Biochemist: The target is a CopG family ribbon-helix-helix protein from Brevundimonas, and the binder is a 71-residue minibinder.
Target sequence: MSKSATMSLRLTHELKEKLGQLARETDRTPSAIAQQGLSEYVDQRLWMLSEIDKSIEDFKEGRTVPHTEAVARIHATIARYEKVDP
Starting binder sequence: MSKEEEKEFQKKVKETIKLAKKLIKKVKDPKKKKFLQDFLELVKEQVKKTKSLEQANSIFLGFLNKAEELQ

Backbone model:
């Protein structure tokens, strides 16, 4: 058990009941569902922060654009979404 | 940085955030939309820590690259 740790969480009554319902409907323990949900949330947020760190590293290495170019690229991306998702 | 330069920096950052929100409004897939909303909130927090428009632009471009990949 060198890798396990414990912590206590106080949940709203509503969340606790929803967690219990999901556990029953999926034949899983509430603890397993909570650990999976927390792991997914934390991993995604850490990935997002890592991507931001890569962008900061690009800036530090001189891979930058002027503000007007950044704005132009946002507008182009918006237009691409309009073409694909009319 | 003068007071006018800092206000112009903040104005440009706010305008860029507004455009990013407009982009997210165009995303139809609710899962992709939620992902980008969450990502933008972290971008906003990191941009607050910077005093450089070029650094803020690099962070916003990272967000844009991911938005394009999801398209």
């Amino acid at each position: 058990m060198s890798k396990s740790a414990t912590m206590s969480l106080r949940l709203t009554h509503e969340l606790k009941e929803k967690l219990g319902q999901l556990a029953r409907e999926t034949d899983r323990t509430p603890s397993a569902i909570a650990q999976q949900g927390l792991s997914e949330y934390v991993d995604q947020r850490l990935w997002m922060l890592s991507e931001i760190d890569k962008s900061i590293e690009d800036f530090k290495e001189g891979r930058t654009v002027p503000h007007t170019e950044a704005v132009a690229r946002i507008h182009a991306t918006i237009a691409r979404y309009e073409k694909v998702d009319p | 940085m003068s007071k006018e330069e800092e206000k112009e920096f903040q104005k440009k950052v706010k305008e860029t955030i507004k455009l990013a929100k407009k982009l997210i409004k165009k995303v139809k897939d609710p899962k992709k939309k939620k992902f980008l909303q969450d990502f933008l909130e972290l971008v906003k927090e990191q941009v607050k820590k910077t005093k450089s428009l070029e650094q803020a632009n690099s962070i916003f471009l990272g967000f844009l690259n991911k938005a394009e990949e999801l398209q």
Every structure and binding effect discussed here is computed, not measured, and may be wrong. The first candidate makes one edit to the starting design: Q46R, in the binder's helix 2. What does a longer, charged side chain do there?

Structural biologist: Predicted affinity is essentially unchanged, so the starting design stays the best design so far. Q46 rests against the target's I52. R46 keeps that contact and reaches I56 as well, but the binder's I59 loses its own contact with I52. The gain and the loss may simply offset each other.

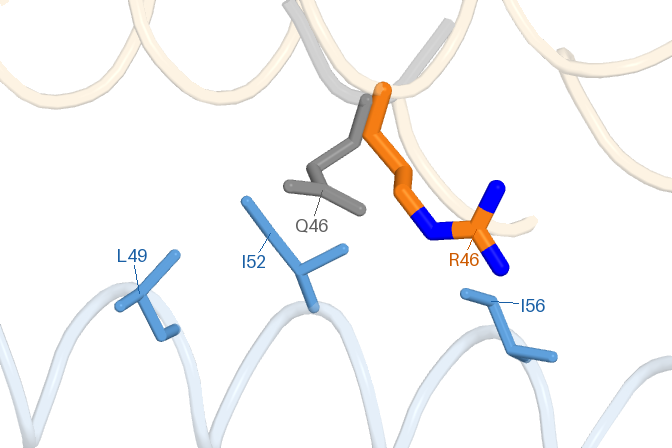
Q46R in close-up, with the old side chain in gray, the new one in orange and the target's L49, I52 and I56 in blue. These views use one predicted model apiece and draw its polar contacts as dashes; the discussion ignores those that don't recur across predictions.

Biochemist: Next is a candidate with three edits: F39Q in helix 2, and E54D and L70Y in helix 3.

Structural biologist: Computed binding goes down sharply, and none of the three is kept. F39 lies against the target's M48 and I52, while Q39 touches only M48. D54 still meets F59, and position 70 has only a marginal contact with Y81 before and after. The salt bridge from the binder's D38 to the target's R45 also disappears. Swapping an aromatic ring for a polar amide beside greasy residues is a plausible cause, but the edits came together.

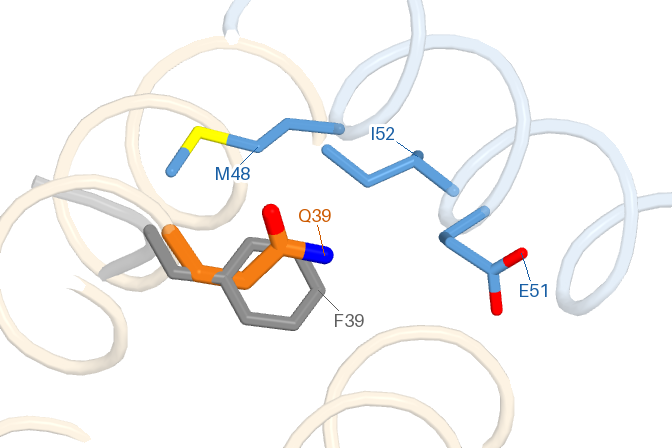
F39Q in close-up, with the target's M48, E51 and I52.

Biochemist: The next candidate has one edit near the start of helix 2, F35K, which trades a ring for a positive charge.

Structural biologist: The predicted effect is negative, and the edit is dropped. F35 covers the target's Q44, W47 and M48, whereas K35 keeps only Q44. The D38 salt bridge to R45 is lost here too. Lysine probably can't replace the hydrophobic contact that phenylalanine makes with W47 and M48.

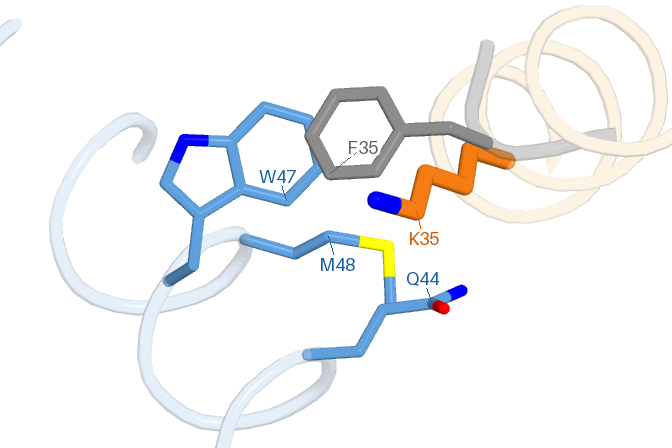
F35K in close-up, with the target's Q44, W47 and M48.

Biochemist: Back to position 39, this time alone and with the ring kept: F39Y.

Structural biologist: There is no real change in predicted affinity, and F39 stays in the best design so far. Y39 holds on to M48 and I52 and adds a contact with the target's W47. Tyrosine is still aromatic, which may be why the added hydroxyl is tolerated.

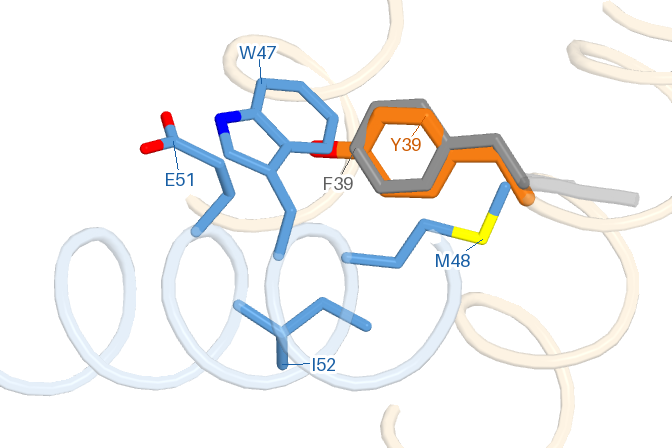
F39Y in close-up, with the target's W47, M48, E51 and I52.

Biochemist: And F39I, again alone? Isoleucine is hydrophobic but has no ring.

Structural biologist: Predicted affinity is much lower, so the edit is rejected. I39 keeps M48 but loses I52, and the binder's I59 lets go of I52 as well. A new salt bridge between the binder's K66 and the target's E51 doesn't make up for it. Greasiness alone seems insufficient here; the larger, flat ring appears to matter.

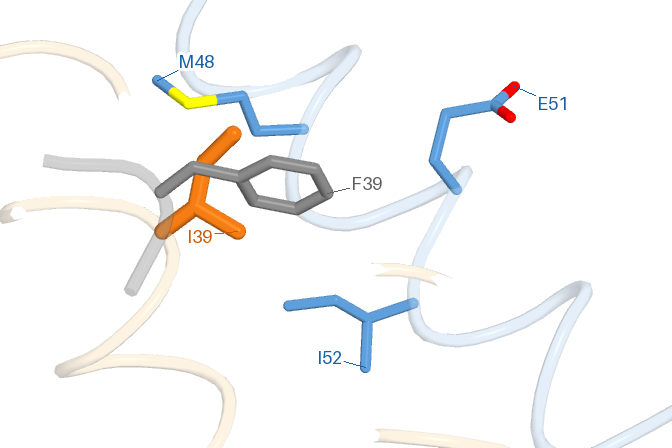
F39I in close-up, with the target's M48, E51 and I52.

Biochemist: The next candidate spreads its edits over all three helices: K12I in helix 1, V43A in helix 2 and N65Q in helix 3.

Structural biologist: Computed binding holds level, and the best design so far is unchanged. I12 still touches the target's H67, as K12 does. A43 has only a trace of V43's contact with I52, and Q65 loses the hydrogen bond that N65 makes to R73. Since the set is neutral overall, none of those original contacts looks indispensable, though one edit could be masking another.

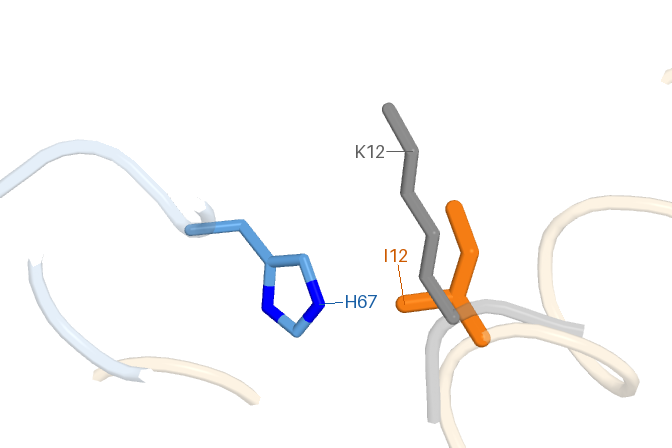
K12I in close-up, with the target's H67.

Biochemist: Now three edits in helix 1: K12R, A20M and L23F.

Structural biologist: The predicted effect is close to nil, and the set is not carried forward. R12 stays on H67, M20 gains a contact with I74, and F23 keeps all three of L23's neighbors: T77, I78 and Y81. Elsewhere, the binder's V27 loses Y81 and L61 loses V65. Position 23 may accept either large hydrophobic side chain.

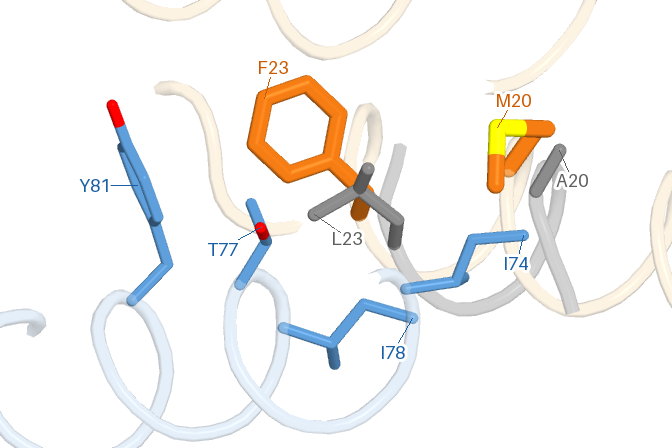
L23F and A20M in close-up, with the target's I74, T77, I78 and Y81.

Biochemist: The next candidate has L36V and D38G in helix 2, plus G62L in helix 3.

Structural biologist: Predicted affinity drops steeply, and all three edits are discarded. In the best design so far, D38 touches M48 and forms a salt bridge with R45, while L36 and G62 sit at the edge of contact. The model can't place the edited residues reliably, so there are no new contacts to compare. D38G removes a charged side chain facing an arginine, which may contribute, but the trial can't separate the three.

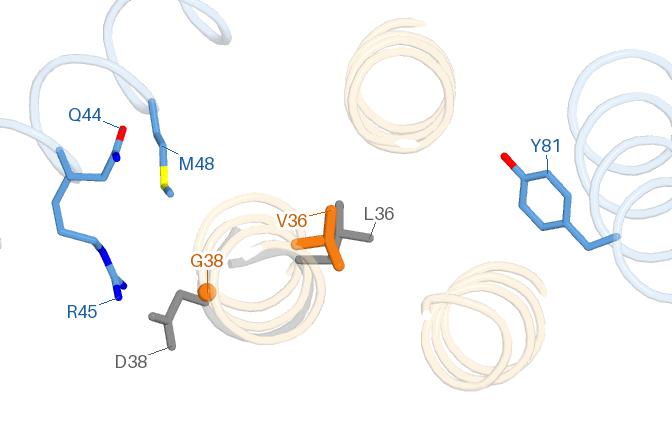
D38G and L36V in close-up, with the target's Q44, R45, M48 and Y81.

Biochemist: Then L19F in helix 1, F39R in helix 2 and L53Q in helix 3, together.

Structural biologist: Computed binding falls a long way, and the best design so far stands. L19 normally meets the target's I74 and H75, F39 meets M48 and I52, and L53 meets H67. Again the new side chains have no trustworthy placement. One likely contributor is the charge F39R brings to a hydrophobic spot, though the blame can't be assigned from this set.

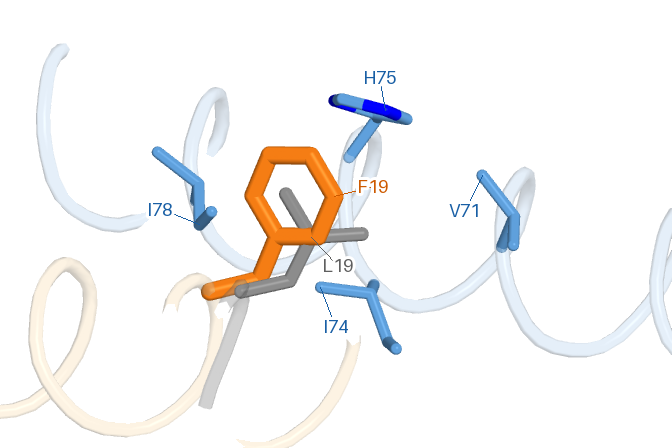
L19F in close-up, with the target's V71, I74, H75 and I78.

Biochemist: A single edit at the binder's last residue, Q71I, swaps a polar side chain for a greasy one.

Structural biologist: Predicted affinity barely moves, so Q71 is retained. I71 keeps the contact with the target's Y81 but gives up V84, and the backbone hydrogen bond from the binder's A67 to Y81 is lost. F39 picks up W47 in exchange. This chain end seems tolerant of either kind of side chain.

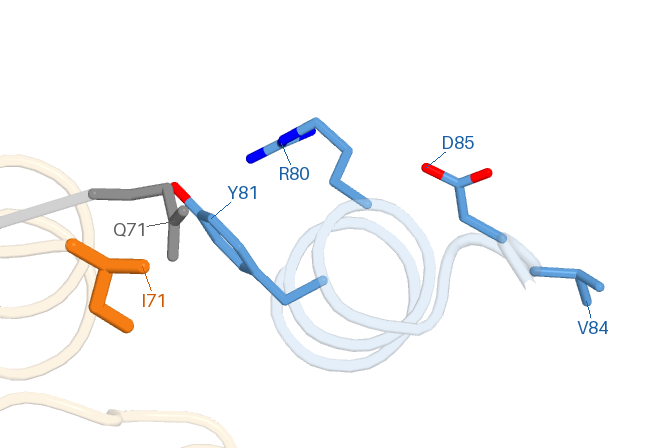
Q71I in close-up, with the target's R80, Y81, V84 and D85.

Biochemist: The next candidate puts a proline in helix 3, I59P, alongside L36A in helix 2 and E54V in helix 3.

Structural biologist: Surprisingly, computed binding is about the same, and the set is not adopted. P59 trades I59's contacts with I52 and I56 for one with S55. V54 keeps F59 and adds T64, while A36 loses a marginal contact. The D38 salt bridge to R45 vanishes as well. Proline usually disrupts helices, and the contacts don't explain why it costs nothing here.

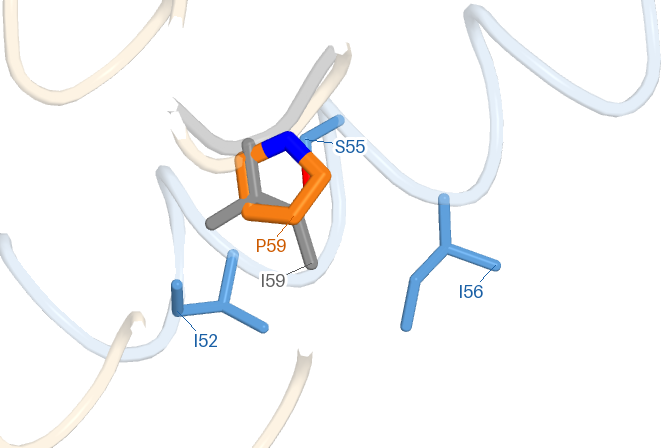
I59P in close-up, with the target's I52, S55 and I56.

Biochemist: Now K12E and L23S in helix 1, with L64D in helix 3.

Structural biologist: The predicted effect is strongly negative, and the best design so far is kept. E12 still touches H67 and now hydrogen-bonds to it. S23 keeps I78 but loses T77 and Y81. D64 keeps R73 and I74 and hydrogen-bonds to T77. The salt bridge between the binder's K26 and the target's E82 is gone too. Serine is small and polar, so lost hydrophobic contact at 23 may be part of the problem, but the edits aren't isolated.

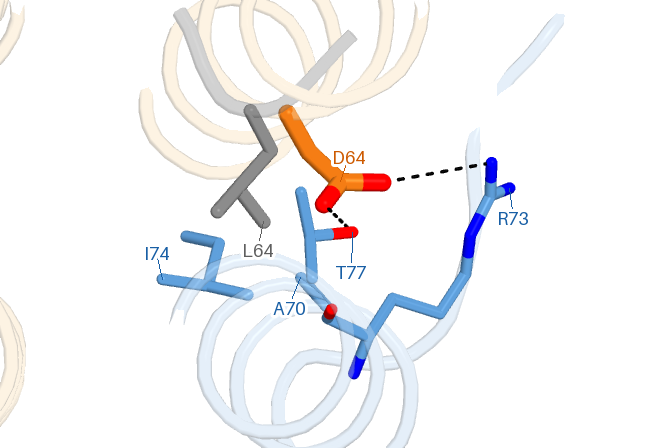
L64D in close-up, with the target's A70, R73, I74 and T77.

Biochemist: Next come V27I in the loop after helix 1, F35L in helix 2 and S58H in helix 3.

Structural biologist: Predicted affinity decreases by a large margin, and no edit is kept. I27 still meets Y81. L35 keeps Q44 and M48 but loses W47. H58 touches more of the target than S58 does, reaching S55, D58, R63 and V65 besides F59. More contacts plainly don't mean better predicted binding. The lost ring at 35 is one possible cause, and the bulk at 58 is another.

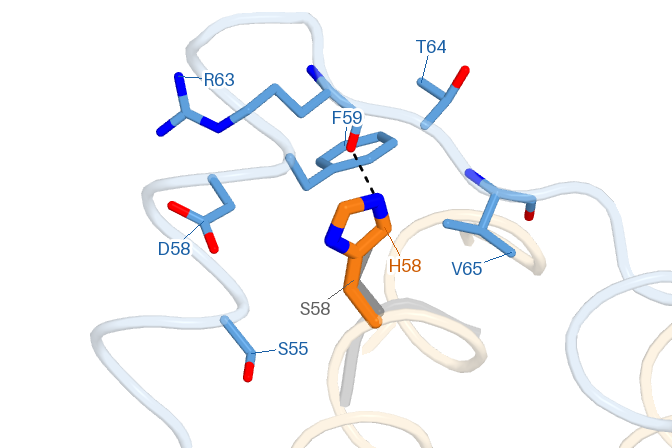
S58H in close-up, with the target's S55, D58, F59, R63, T64 and V65.

Biochemist: Position 58 returns as S58D, with V27S and Q71L.

Structural biologist: Computed binding is again far lower, so the set is rejected. S27 no longer reaches Y81, L71 keeps Y81 but loses V84, and D58 has only fleeting contacts around F59 and R63. D38's salt bridge to R45 is lost as well. Replacing valine with small, polar serine may weaken the contact with Y81, but this trial can't single it out.

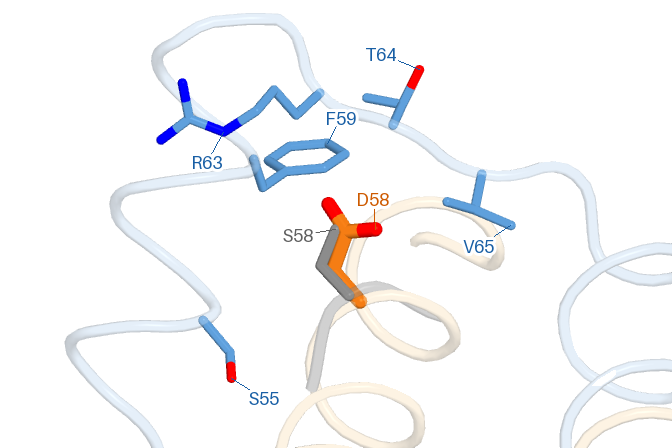
S58D in close-up, with the target's S55, F59, R63, T64 and V65.

Biochemist: The next set is K28M in the loop after helix 1, F39G in helix 2 and L70M in helix 3.

Structural biologist: The predicted effect is negative and large, leaving the best design so far in place. M28 stays on the target's D85, and M70 gains W47. G39 loses I52 and nearly all of its contact with M48. Glycine has no side chain to fill the ring's place, which is the likeliest weakness in the set.

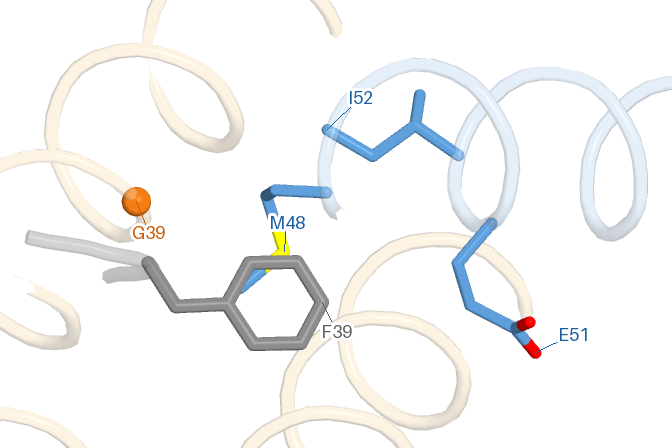
F39G in close-up, with the target's M48, E51 and I52.

Biochemist: Then D38S in helix 2, S52M in the loop before helix 3, and A67D in helix 3.

Structural biologist: Predicted affinity is lower, and the edits are left out. S38 keeps M48, but a backbone hydrogen bond to R45 replaces the salt bridge. M52 makes fuller contact with F59, and D67 still hydrogen-bonds to Y81. Losing the negative charge opposite R45 could matter, though L23 also loses Y81 and L64 loses T77.

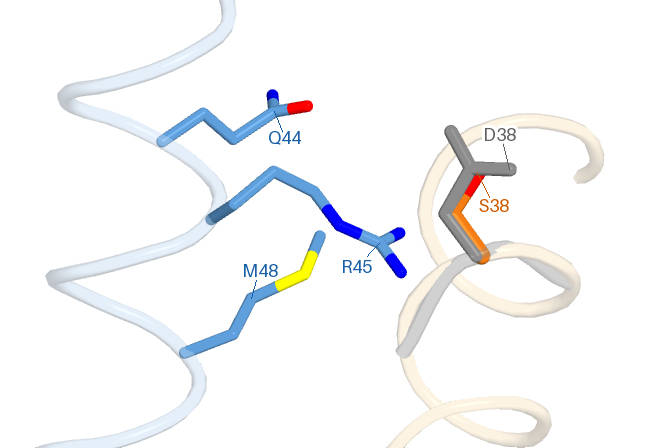
D38S in close-up, with the target's Q44, R45 and M48.

Biochemist: Position 64 in helix 3 comes back alone, as L64N.

Structural biologist: Predicted affinity increases, and L64N is carried forward, giving a new best design so far. L64 makes hydrophobic contact with R73, I74 and T77. N64 still touches I74, while its side chain hydrogen-bonds to T77 and to the backbone of R73. The binder's L19 also gains I78. Asparagine can form hydrogen bonds that leucine's side chain can't, which probably helps at this partly polar spot.

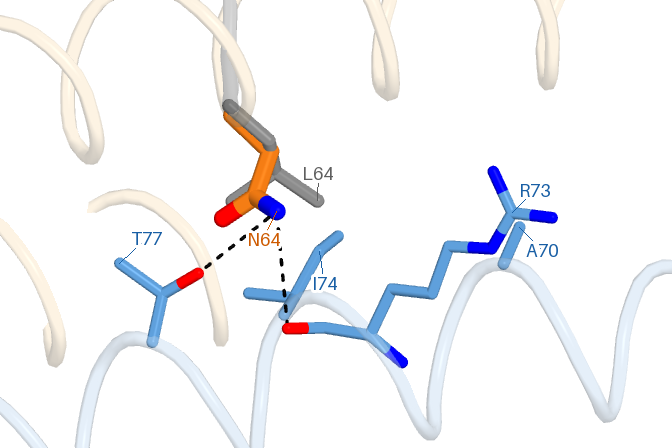
L64N in close-up, with the target's A70, R73, I74 and T77.

Biochemist: Building on N64, the next candidate adds M1Q at the start of the chain, K18S in helix 1 and K66T in helix 3.

Structural biologist: Computed binding goes up, and all three edits join L64N in the new best design so far. Positions 1 and 18 touch nothing on the target before or after. T66 keeps K66's contact with W47. Nearby, S52 gains F59 and S58 gains S55, while D38 loses R45 and L61 loses V65. A positive charge seems unnecessary beside W47, but the contacts don't show which edit brings the gain.

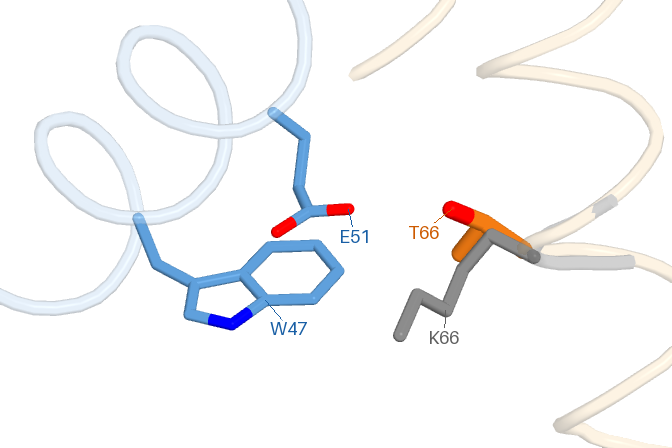
K66T in close-up, with the target's W47 and E51.

Biochemist: On that design, the next candidate tries K22M in helix 1 with S58A and F60L in helix 3.

Structural biologist: Predicted affinity stays where it was, and the three edits are not taken up. M22 remains on I78. A58 keeps the hydrogen bond to S55, as expected for one made by the backbone. L60 loses F60's slight contact with I74, and N64 loses its hydrogen bond to the backbone of R73. A new hydrogen bond from the binder's E15 to H67 may compensate.

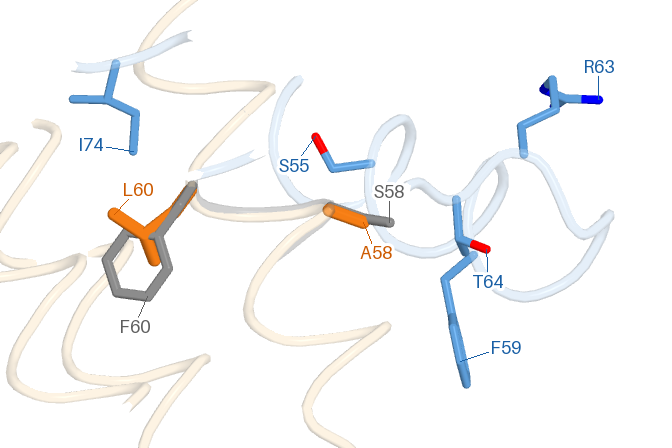
S58A and F60L in close-up, with the target's S55, F59, R63, T64 and I74.

Biochemist: Which design finishes on top, and what does this target want from a binder?

Structural biologist: The overall best is the start plus L64N, M1Q, K18S and K66T, with predicted affinity far higher than the start's.
Final binder sequence: QSKEEEKEFQKKVKETISLAKKLIKKVKDPKKKKFLQDFLELVKEQVKKTKSLEQANSIFLGFNNTAEELQ

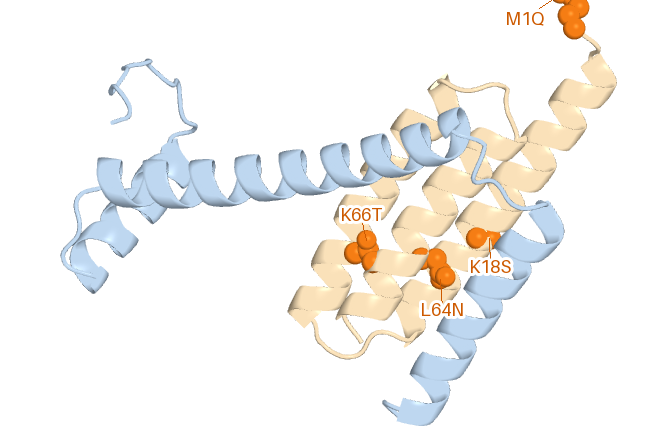
The whole final complex, with the target in pale blue, the binder in pale orange and the side chains that differ from the start as orange spheres.

Biochemist: And the lessons by position?

Structural biologist: The predictions most clearly favor an aromatic ring at binder position 39, against the target's M48 and I52. Tyrosine matches phenylalanine, isoleucine alone is much worse, and glutamine, arginine and glycine all appear in sets that fall sharply. Position 35, facing W47 and M48, also favors phenylalanine: lysine alone is worse, and leucine sits in a losing set.

On helix 1, position 23 seems to want a large hydrophobic side chain against T77, I78 and Y81. Phenylalanine appears in a neutral set and serine in a poor one, so that lesson is less certain.

Position 64 favors asparagine, which can hydrogen-bond around R73 and T77. Aspartate's poor showing came with other edits, so it isn't settled. Threonine suits position 66 beside W47, at least within its winning set.

Other places look more forgiving. Arginine at 46 and isoleucine at 71 change little, and position 12 keeps its contact with H67 through every edit tried. At 58, alanine appears in a neutral set, while histidine and aspartate appear in sets that do badly, so a small, uncharged residue is the cautious choice. Keeping D38 is cautious too, but its salt bridge to R45 isn't essential: one neutral candidate lacks it.

Above all, avoid putting charge or polarity where the rings at 35 and 39 meet the target, and don't judge an edit by its number of contacts.